# Mutating an antibody Fv against GroES

The starting design was an antibody Fv, 227 residues across its heavy and light variable domains, set against a strand-and-loop surface of the co-chaperonin GroES. All structures and binding outcomes here were estimated by computation, and none has been measured.

Target sequence: MSFKPLHDRIAIKPIENEEKTKGGIIIPDTAKEKPMQGEIVAVGNGVLNKNGEIYPLELKVGDKVLYGKWAGTEIEIKGEKLIVMKESDVFGIIN

Starting design: VH: EVQLVESGGGLVQPGGSLRLSCAASGFTINNYVIHWVRQAPGKGLEWVARIFLKFSFTRYADSVKGRFTISADTSKNTAYLQMNSLRAEDTAVYYCSRFNIDNFTSFDVWGQGTLVTVSS VL: DIQMTQSPSSLSASVGDRVTITCRASQDIKEGLAWYQQKPGKAPKLLIYSADTLQSGVPSRFSGSRSGTDFTLTISSLQPEDFATYYCQQLKSAPWTFGQGTKVEIK

Here is the predicted structure of the unmutated complex.
């Protein structure tokens, strides 16, 4: 990947939605806004703590994640569409 | 039938500690995001912390980082907020709430709240 | 952080009146907004999510709409039980900030 997010940012490649997640979380058919799924393709180095030490992100490249439809900013890198968001905007990891 | 019930609030001196509990019934907290939100007397709502227990994903508001710790015990279906180094500005009613998995855009289940008063 | 500005901060109205409360986001949040009702001594109650979708069990006199970064909660015919403080909340980007609230008093 030729893109490196800064600080607490991650880059996500969107995955087409399924009616059920493989992690066993069932998304009701009545939900107006379904969570988006994606795979993390790049992560920032983290944020500085009070001591000047880099505190790395909990999420890693290869993690499949749930995130909100409204989260993040779409970018395009060499024809590939990615979404950049803060780690805190992720709801959780799907296995 | 889906409920959250907070407990553990009370009067504490500045610098003191207190642990709040958020007991869930009607659902398993392991599969949900649990939040703490507080409301100072006569003021608006302020998000404090969250945990997605299944993955041990925690986040804190800047105002409480380093002082508050959110955790949970799945065997008791209960989340906790450990509050250390308490300050007068931490005085508030503390609510626990569940992020609505059905719409992923709101907090749909709230407890009734527990009052924490930090006073000399 | 995304700031949510509500207006008015308070209002008084009669039973049967149409009431409108506005919330403005400091940047684009798409439809990532919820409305809550809070009565004195009680926890907030979800009314509307995704800007315009009515939560199950909420009376149809409540509705929400969006125009750009301006969001509106409307009560079409105010009832005595609608005396409360109303809050908006953005769910676009953490921290998920709330507006400062609008107190609705019934004459």
């Amino acid at each position: 990947m030729s893109f490196k997010p800064l600080h607490d940012r991650i880059a996500i490649k969107p995955i087409e939605n399924e009616e059920k997640t493989k992690g066993g979380i069932i998304i009701p058919d009545t939900a107006k806004e379904k969570p988006m799924q994606g795979e993390i393709v790049a992560v920032g180095n983290g944020v500085l703590n009070k001591n000047g030490e880099i505190y790395p992100l909990e999420l890693k490249v290869g993690d499949k994640v749930l995130y909100g439809k409204w989260a993040g900013t779409e970018i395009e890198i060499k024809g590939e569409k990615l979404i950049v968001m803060k780690e805190s905007d992720v709801f959780g990891i799907i296995n | 039938e889906v409920q959250l019930v907070e407990s553990g609030g009370g009067l504490v001196q500045p610098g003191g500690s207190l642990r709040l509990s958020c007991a869930a019934s009607g659902f398993t907290i392991n599969n949900y995001v649990i939040h703490w939100v507080r409301q100072a007397p006569g003021k608006g709502l302020e998000w404090v912390a969250r945990i997605f227990l299944k993955f041990s994903f925690t986040r804190y508001a800047d105002s409480v980082k380093g002082r508050f710790t959110i955790s949970a015990d799945t065997s008791k279906n209960t989340a906790y907020l450990q509050m250390n180094s308490l300050r007068a500005e931490d005085t508030a009613v503390y609510y626990c709430s569940r992020f609505n998995i059905d719409n992923f855009t709101s907090f749909d289940v709230w407890g009734q709240g527990t009052l924490v008063t930090v006073s000399s | 952080d995304i700031q949510m500005t509500q207006s008015p901060s308070s209002l008084s109205a009669s039973v049967g009146d149409r009431v409108t409360i506005t919330c403005r986001a400091s940047q684009d949040i798409k439809e990532g907004l919820a409305w809550y009702q809070q009565k004195p001594g009680k926890a907030p109650k979800l009314l509307i999510y995704s800007a315009d979708t009515l939560q199950s069990g909420v009376p149809s006199r409540f509705s929400g709409s969006r125009s750009g970064t301006d969001f509106t909660l409307t009560i079409s015919s105010l009832q005595p039980e609608d005396f409360a403080t109303y809050y908006c909340q953005q769910l676009k980007s953490a921290p998920w900030t709330f507006g400062q609230g609008t107190k609705v008093e019934i004459k």

H: and L: mark the antibody's heavy and light chains, numbered sequentially along each rather than by an antibody scheme. Residues without a prefix belong to GroES.

H:F52, H:F99, H:F104 and L:W96 gathered around F91, while H:F55 and H:F57 reached I93. L:K30, L:E31 and L:K92 lay against W70, and CDR-L3 hydrogen-bonded to K86 and D89.

## The aromatic cluster and the light-chain loops

The first mutant was H:F52L + H:F57L. H:F52 had rested on F91, and H:F57 on E58, L59 and I93. The pair was predicted to be tolerated, and the starting design remained the current lead. The pose shifted, bringing H:L52 to I93 and H:L57 to E58 and E87, so the smaller hydrophobes apparently found an alternative fit.

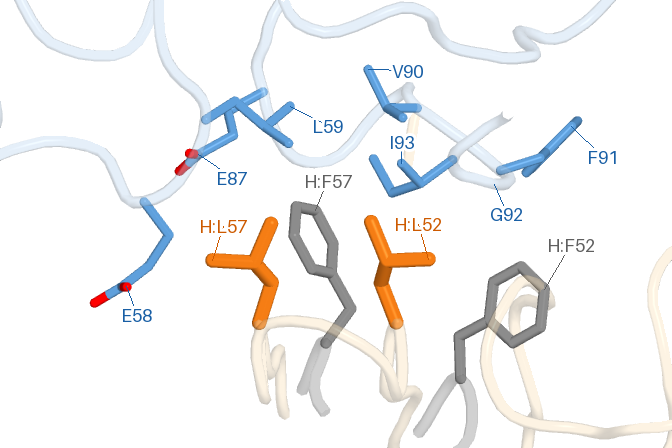
H:F52L and H:F57L near E58, F91 and I93, with old side chains gray, new ones orange and target residues blue. Here and below, any dashes link polar atoms that lie close in one sampled model; only those that persist from model to model count as bonds in the text.

Next came H:I101N + L:K30H + L:S50E + L:A94P. H:I101 had no consistent partner, L:K30 touched W70, and L:S50 grazed E33. L:A94 met S88 and made backbone hydrogen bonds with K86 and D89. Predicted affinity decreased, and the complex could not be modelled reliably. Proline may have disturbed those backbone bonds, or the new glutamate may have repelled E33, but neither was tested alone.

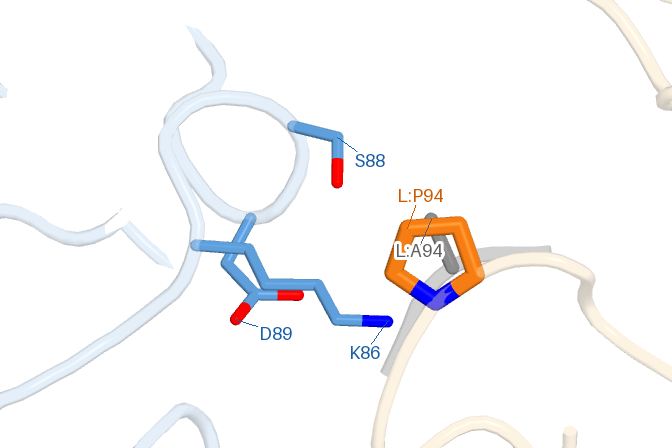
L:A94P beside K86, S88 and D89.

H:F52Y + H:F99H + L:K30R + L:G32H altered two rings on F91, a lysine on W70 and a glycine just within reach of W70. This mutant ranked lower, with no dependable placement. Added polarity around F91 and crowding near W70 were both plausible causes.

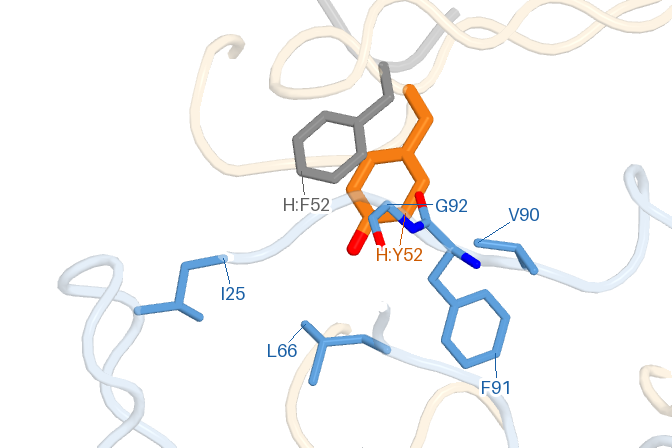
H:F52Y laid onto the earlier pose, near L66, V90 and F91.

L:I29D replaced a residue that only brushed W70. It was predicted to be damaging and left the binding mode uncertain. A hydrophobe here commonly anchors CDR-L1 from within, so a charge may have unsettled the loop.

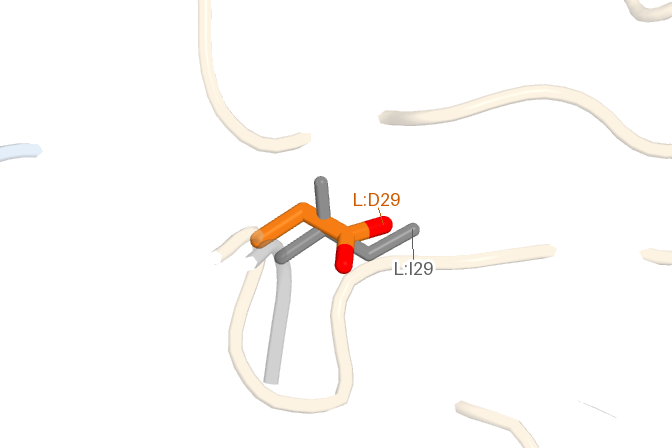
L:I29D, with no target residue close enough to draw.

L:E31D shortened an acidic side chain lying against W70. Predicted affinity increased, and this mutant became the current lead. The aspartate still met W70, while H:F55 gained L66 and H:D102 reached K32 and the E33 backbone. H:R59 lost S88. Dropping one methylene may have let the whole Fv settle differently, since the new contacts were on the other chain.

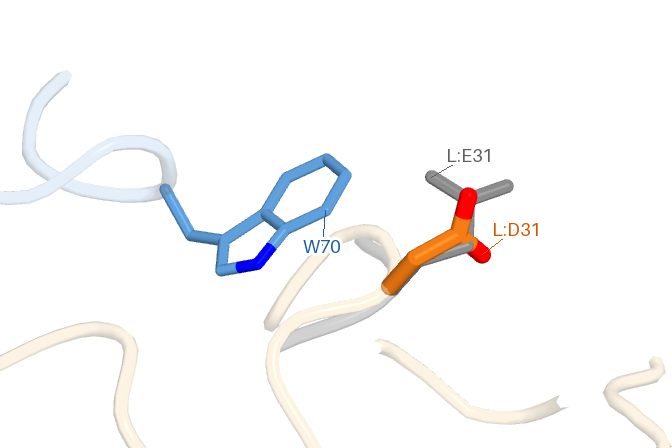
L:E31D beside W70, with the old binder laid onto the new pose.

## The heavy chain around F91 and K69

In H:Y32V + H:F52L, the tyrosine had skimmed P28 and the phenylalanine had covered L66 and F91. The mutant ranked below the current lead. H:V32 had no steady partner, H:L52 kept only F91, and the recently gained contacts of H:F55 and H:D102 disappeared. Reduced coverage could explain this, though leucine at H:52 had been tolerated in another pairing.

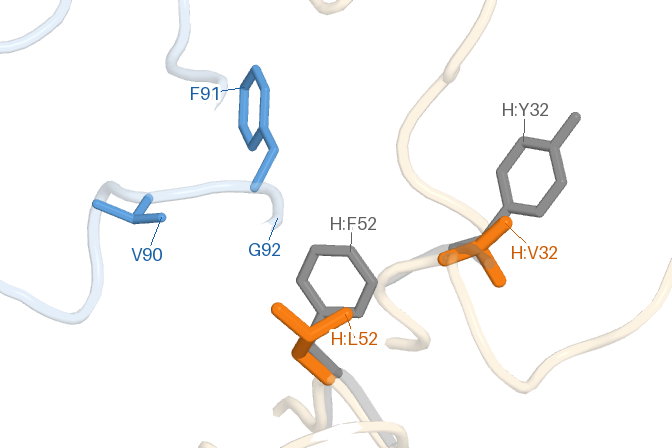
H:F52L and H:Y32V with V90, F91 and G92, the old binder laid onto the new pose.

H:R50V removed an arginine that hydrogen-bonded to the backbone of S88 and V90. The mutation was predicted to destabilize the complex. Valine made no lasting contact, H:F57 lost G92 and I93, and a salt bridge between H:R59 and E58 broke. The arginine's long reach to the backbone probably helped hold its neighbors in place.

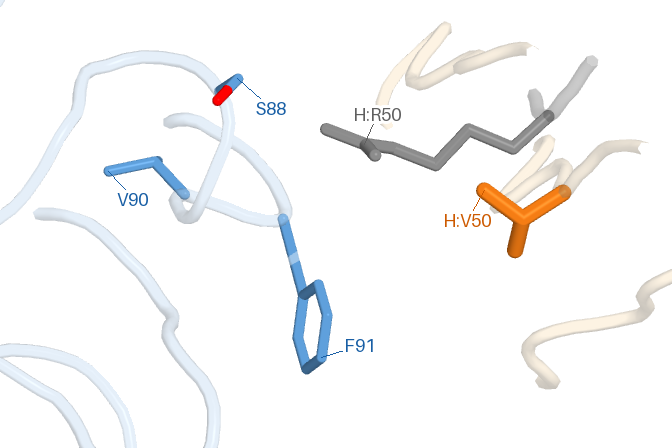
H:R50V facing S88, V90 and F91.

H:F52L + H:F57W + H:N103T + L:G32A followed. H:F52 had touched L66 and F91, H:F57 had spanned V90 through I93, and L:G32 had grazed W70. H:N103 had hydrogen-bonded to E33 and, backbone to backbone, to K69. Predicted affinity fell sharply, and no credible pose emerged. Shrinking one ring while enlarging the other may have spoiled the fit, but the four mutations could not be separated.

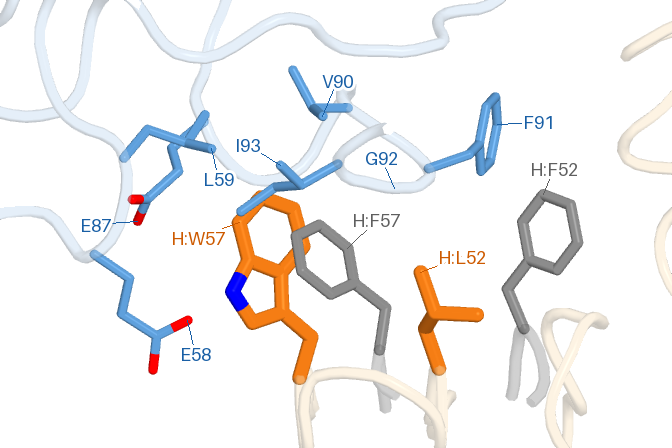
H:F57W and H:F52L near E58, L59 and V90 through I93.

Another mutant combined H:N103T + H:T105I + L:S50L + L:L91F. H:N103 had engaged E33 and K69, H:T105 had touched K69, and L:S50 had met W70, which L:L91 only brushed. The set was predicted to be highly damaging, and its placement was unreliable. Three bulkier hydrophobes may have overcrowded the area around K69 and W70.

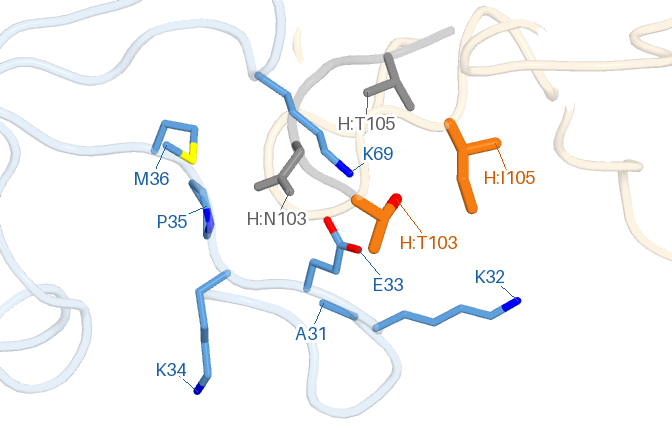
H:N103T and H:T105I laid onto the earlier pose, near E33, P35 and K69.

Then came H:D102N + H:F104S + H:S106G + L:A94S. H:D102 had bonded to the K32 and E33 backbone, and H:F104 had contacted P35, Y67, G68 and F91. H:S106 had no regular partner, while L:A94 held K86, S88 and D89. The combination was predicted to be advantageous and became the current lead.

H:S104 now hydrogen-bonded to the K69 backbone, H:I101 reached F91, and H:R59 gained E87 and S88. H:N102 only skimmed E33 through P35, H:N103 and H:T105 let go of K69, H:G106 stayed free, and L:S94 kept the alanine's contacts. CDR-H3 seemed to have rearranged, with isoleucine partly replacing the lost ring, but no single mutation could be credited.

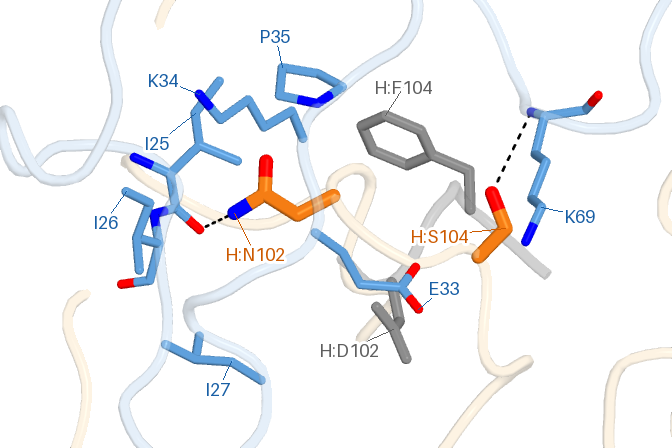
H:D102N and H:F104S near E33, K34, P35 and K69.

H:F55Y + H:N103T changed a ring lying across L66, G92, I93 and I94, along with an asparagine now only grazing E33. Predicted affinity was higher, making this the current lead. H:Y55 retained L66 and G92, and H:T103 rested against E33. However, H:F99 left F91 and H:S104 lost its hydrogen bond, so the contacts did not readily explain the gain. Threonine at H:103 was evidently acceptable here, despite appearing in two much lower-ranked mutants.

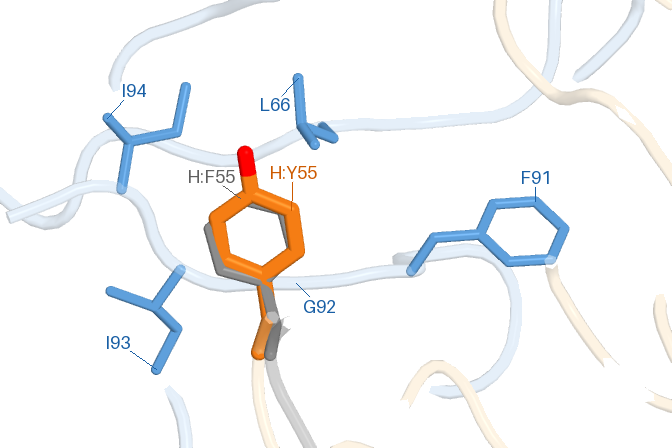
H:F55Y alongside L66, G92, I93 and I94.

## Around the K86 to F91 segment

In H:R50Y + H:S104G + L:I29V + L:S94G, the arginine had touched F91 and bonded to the S88 and V90 backbone. H:S104 had contacted K69, L:I29 had brushed W70, and L:S94 had engaged K86, S88 and D89. Predicted affinity decreased. H:Y50 kept only F91, H:G104 lost K69, and L:V29 still skimmed W70. L:G94 preserved its backbone bonds but lost S88. The missing arginine bonds were a likely contributor, as with valine.

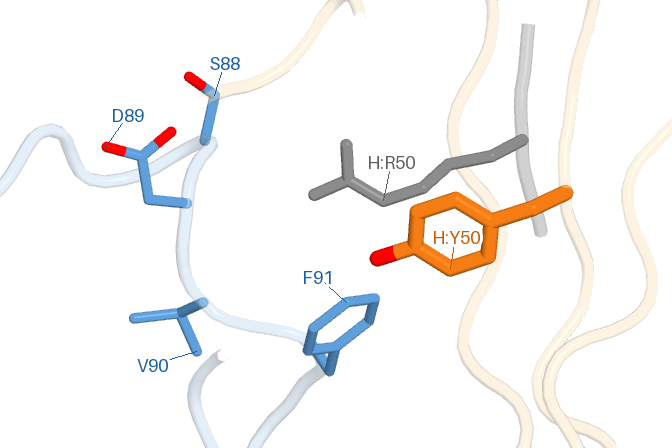
H:R50Y beside S88, D89, V90 and F91.

L:W96L swapped out a tryptophan resting against F91. It ranked lower. Leucine made no steady target contact and H:I101 lost P35, although H:F99 returned to F91. The smaller side chain probably could not fill the indole's space.

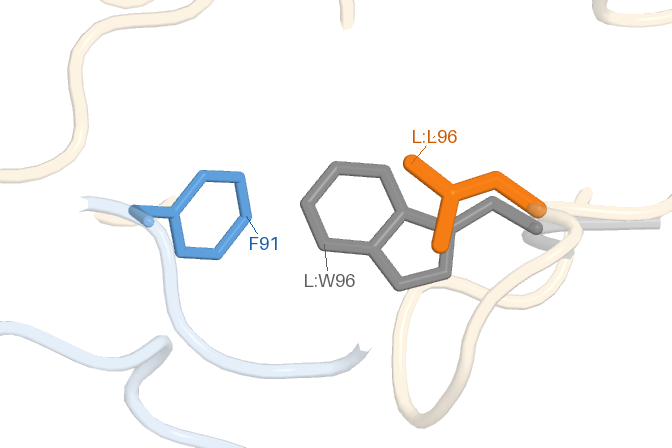
L:W96L opposite F91.

H:F107L changed a residue with no consistent target contact. Predicted affinity was about the same, and the current lead stayed. Leucine also remained off the target, while H:R59 gained a hydrogen bond to the S88 backbone. Either hydrophobe seemed adequate in this supporting position.

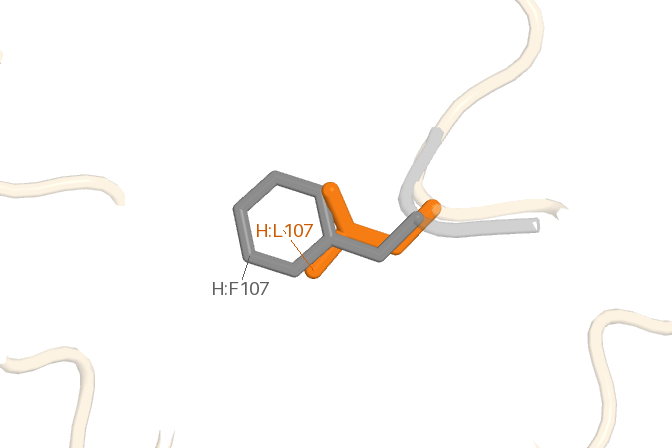
H:F107L, with no target residue near enough to show.

H:R50K kept the positive charge at the position that touched F91 and bonded to S88 and V90. It was predicted to destabilize the complex. Lysine still reached F91 but made neither backbone hydrogen bond. Charge alone therefore seemed insufficient, and arginine's broad guanidinium, with its several donors, probably mattered.

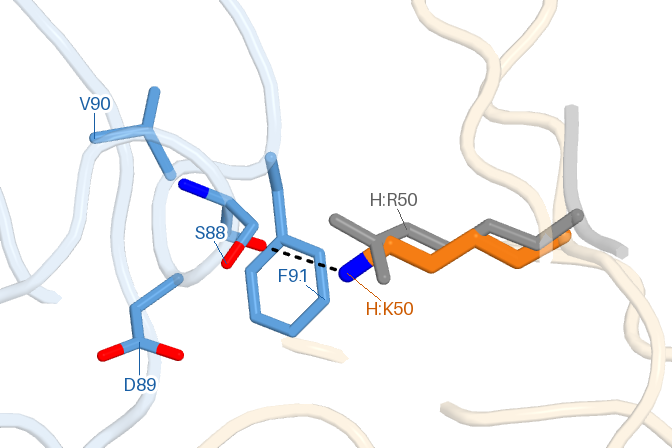
H:R50K next to S88, V90 and F91.

H:Y55F + H:I101M + H:S104K + L:S93T altered, in order, the contacts with L66 and G92, with P35 and F91, and with K69, plus a hydrogen bond to K86. Predicted affinity was far lower. H:F55 moved to I93 and I94, H:M101 kept only F91, and L:T93 bonded to D89 instead. H:R50 also lost F91, and L:K30 lost its bond to the A71 backbone. H:K104 stayed against K69, so repulsion between the lysines may have added to these disruptions.

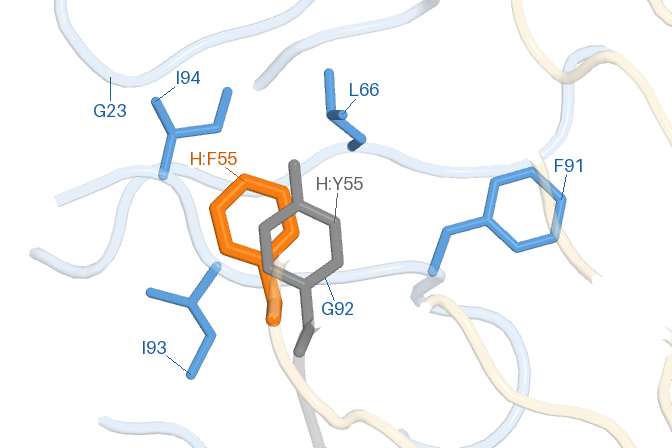
H:Y55F near L66, G92, I93 and I94.

H:R50S + L:S93Y replaced the arginine engaging S88, V90 and F91 and the serine bonded to K86. This mutant ranked far lower and had no trustworthy pose. Serine was presumably too short to replace the arginine, and tyrosine may have crowded K86, though their shares were unresolved.

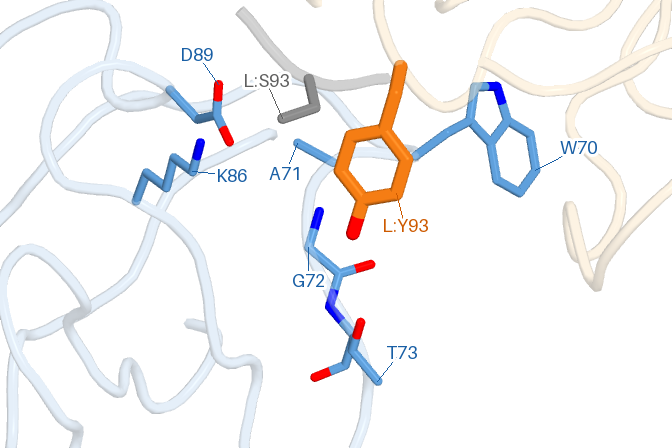
L:S93Y near W70, G72, K86 and D89.

## What this GroES surface asks of a binder

The best design carried L:E31D + H:D102N + H:F104S + H:S106G + L:A94S + H:F55Y + H:N103T. It ranked far above the start, with a moderately confident predicted interface.

Final design: VH: EVQLVESGGGLVQPGGSLRLSCAASGFTINNYVIHWVRQAPGKGLEWVARIFLKYSFTRYADSVKGRFTISADTSKNTAYLQMNSLRAEDTAVYYCSRFNINTSTGFDVWGQGTLVTVSS VL: DIQMTQSPSSLSASVGDRVTITCRASQDIKDGLAWYQQKPGKAPKLLIYSADTLQSGVPSRFSGSRSGTDFTLTISSLQPEDFATYYCQQLKSSPWTFGQGTKVEIK

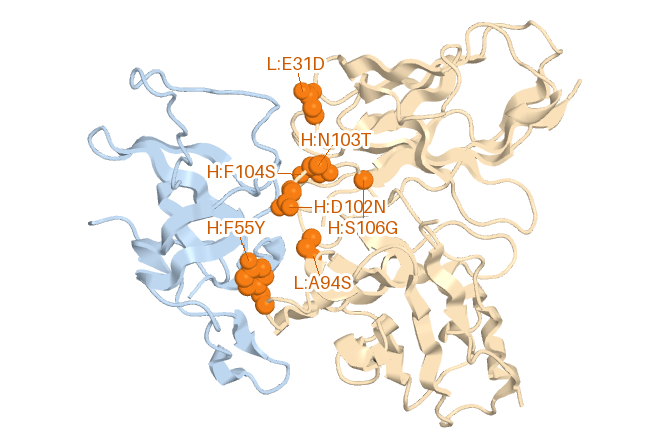
The final complex, with GroES pale blue, the Fv pale orange and side chains that differ from the start as orange spheres.

The predictions favored a hydrophobic enclosure for F91, built from H:V33, H:F52, H:F57, H:I101 and the large ring of L:W96, with H:Y55 covering L66 and G92. Beside it, they favored arginine at H:50 to bond with the S88 and V90 backbone. Every mutant that replaced it ranked lower, even with lysine.

Around W70, they favored the shorter acid L:D31, flanked by L:K30 and L:K92, with L:K30 also bonding to the backbone from W70 to G72. Small polar residues suited the margins in the best model: L:S93 and L:S94 at K86 through D89, H:T103 at E33 and H:S104 at K69, although none was tested alone.

The predictions argued most directly against replacing H:R50, shrinking L:W96 to leucine or placing aspartate at L:29. Combined mutants also suggested avoiding extra bulk around K69, W70 and K86, and proline at L:94.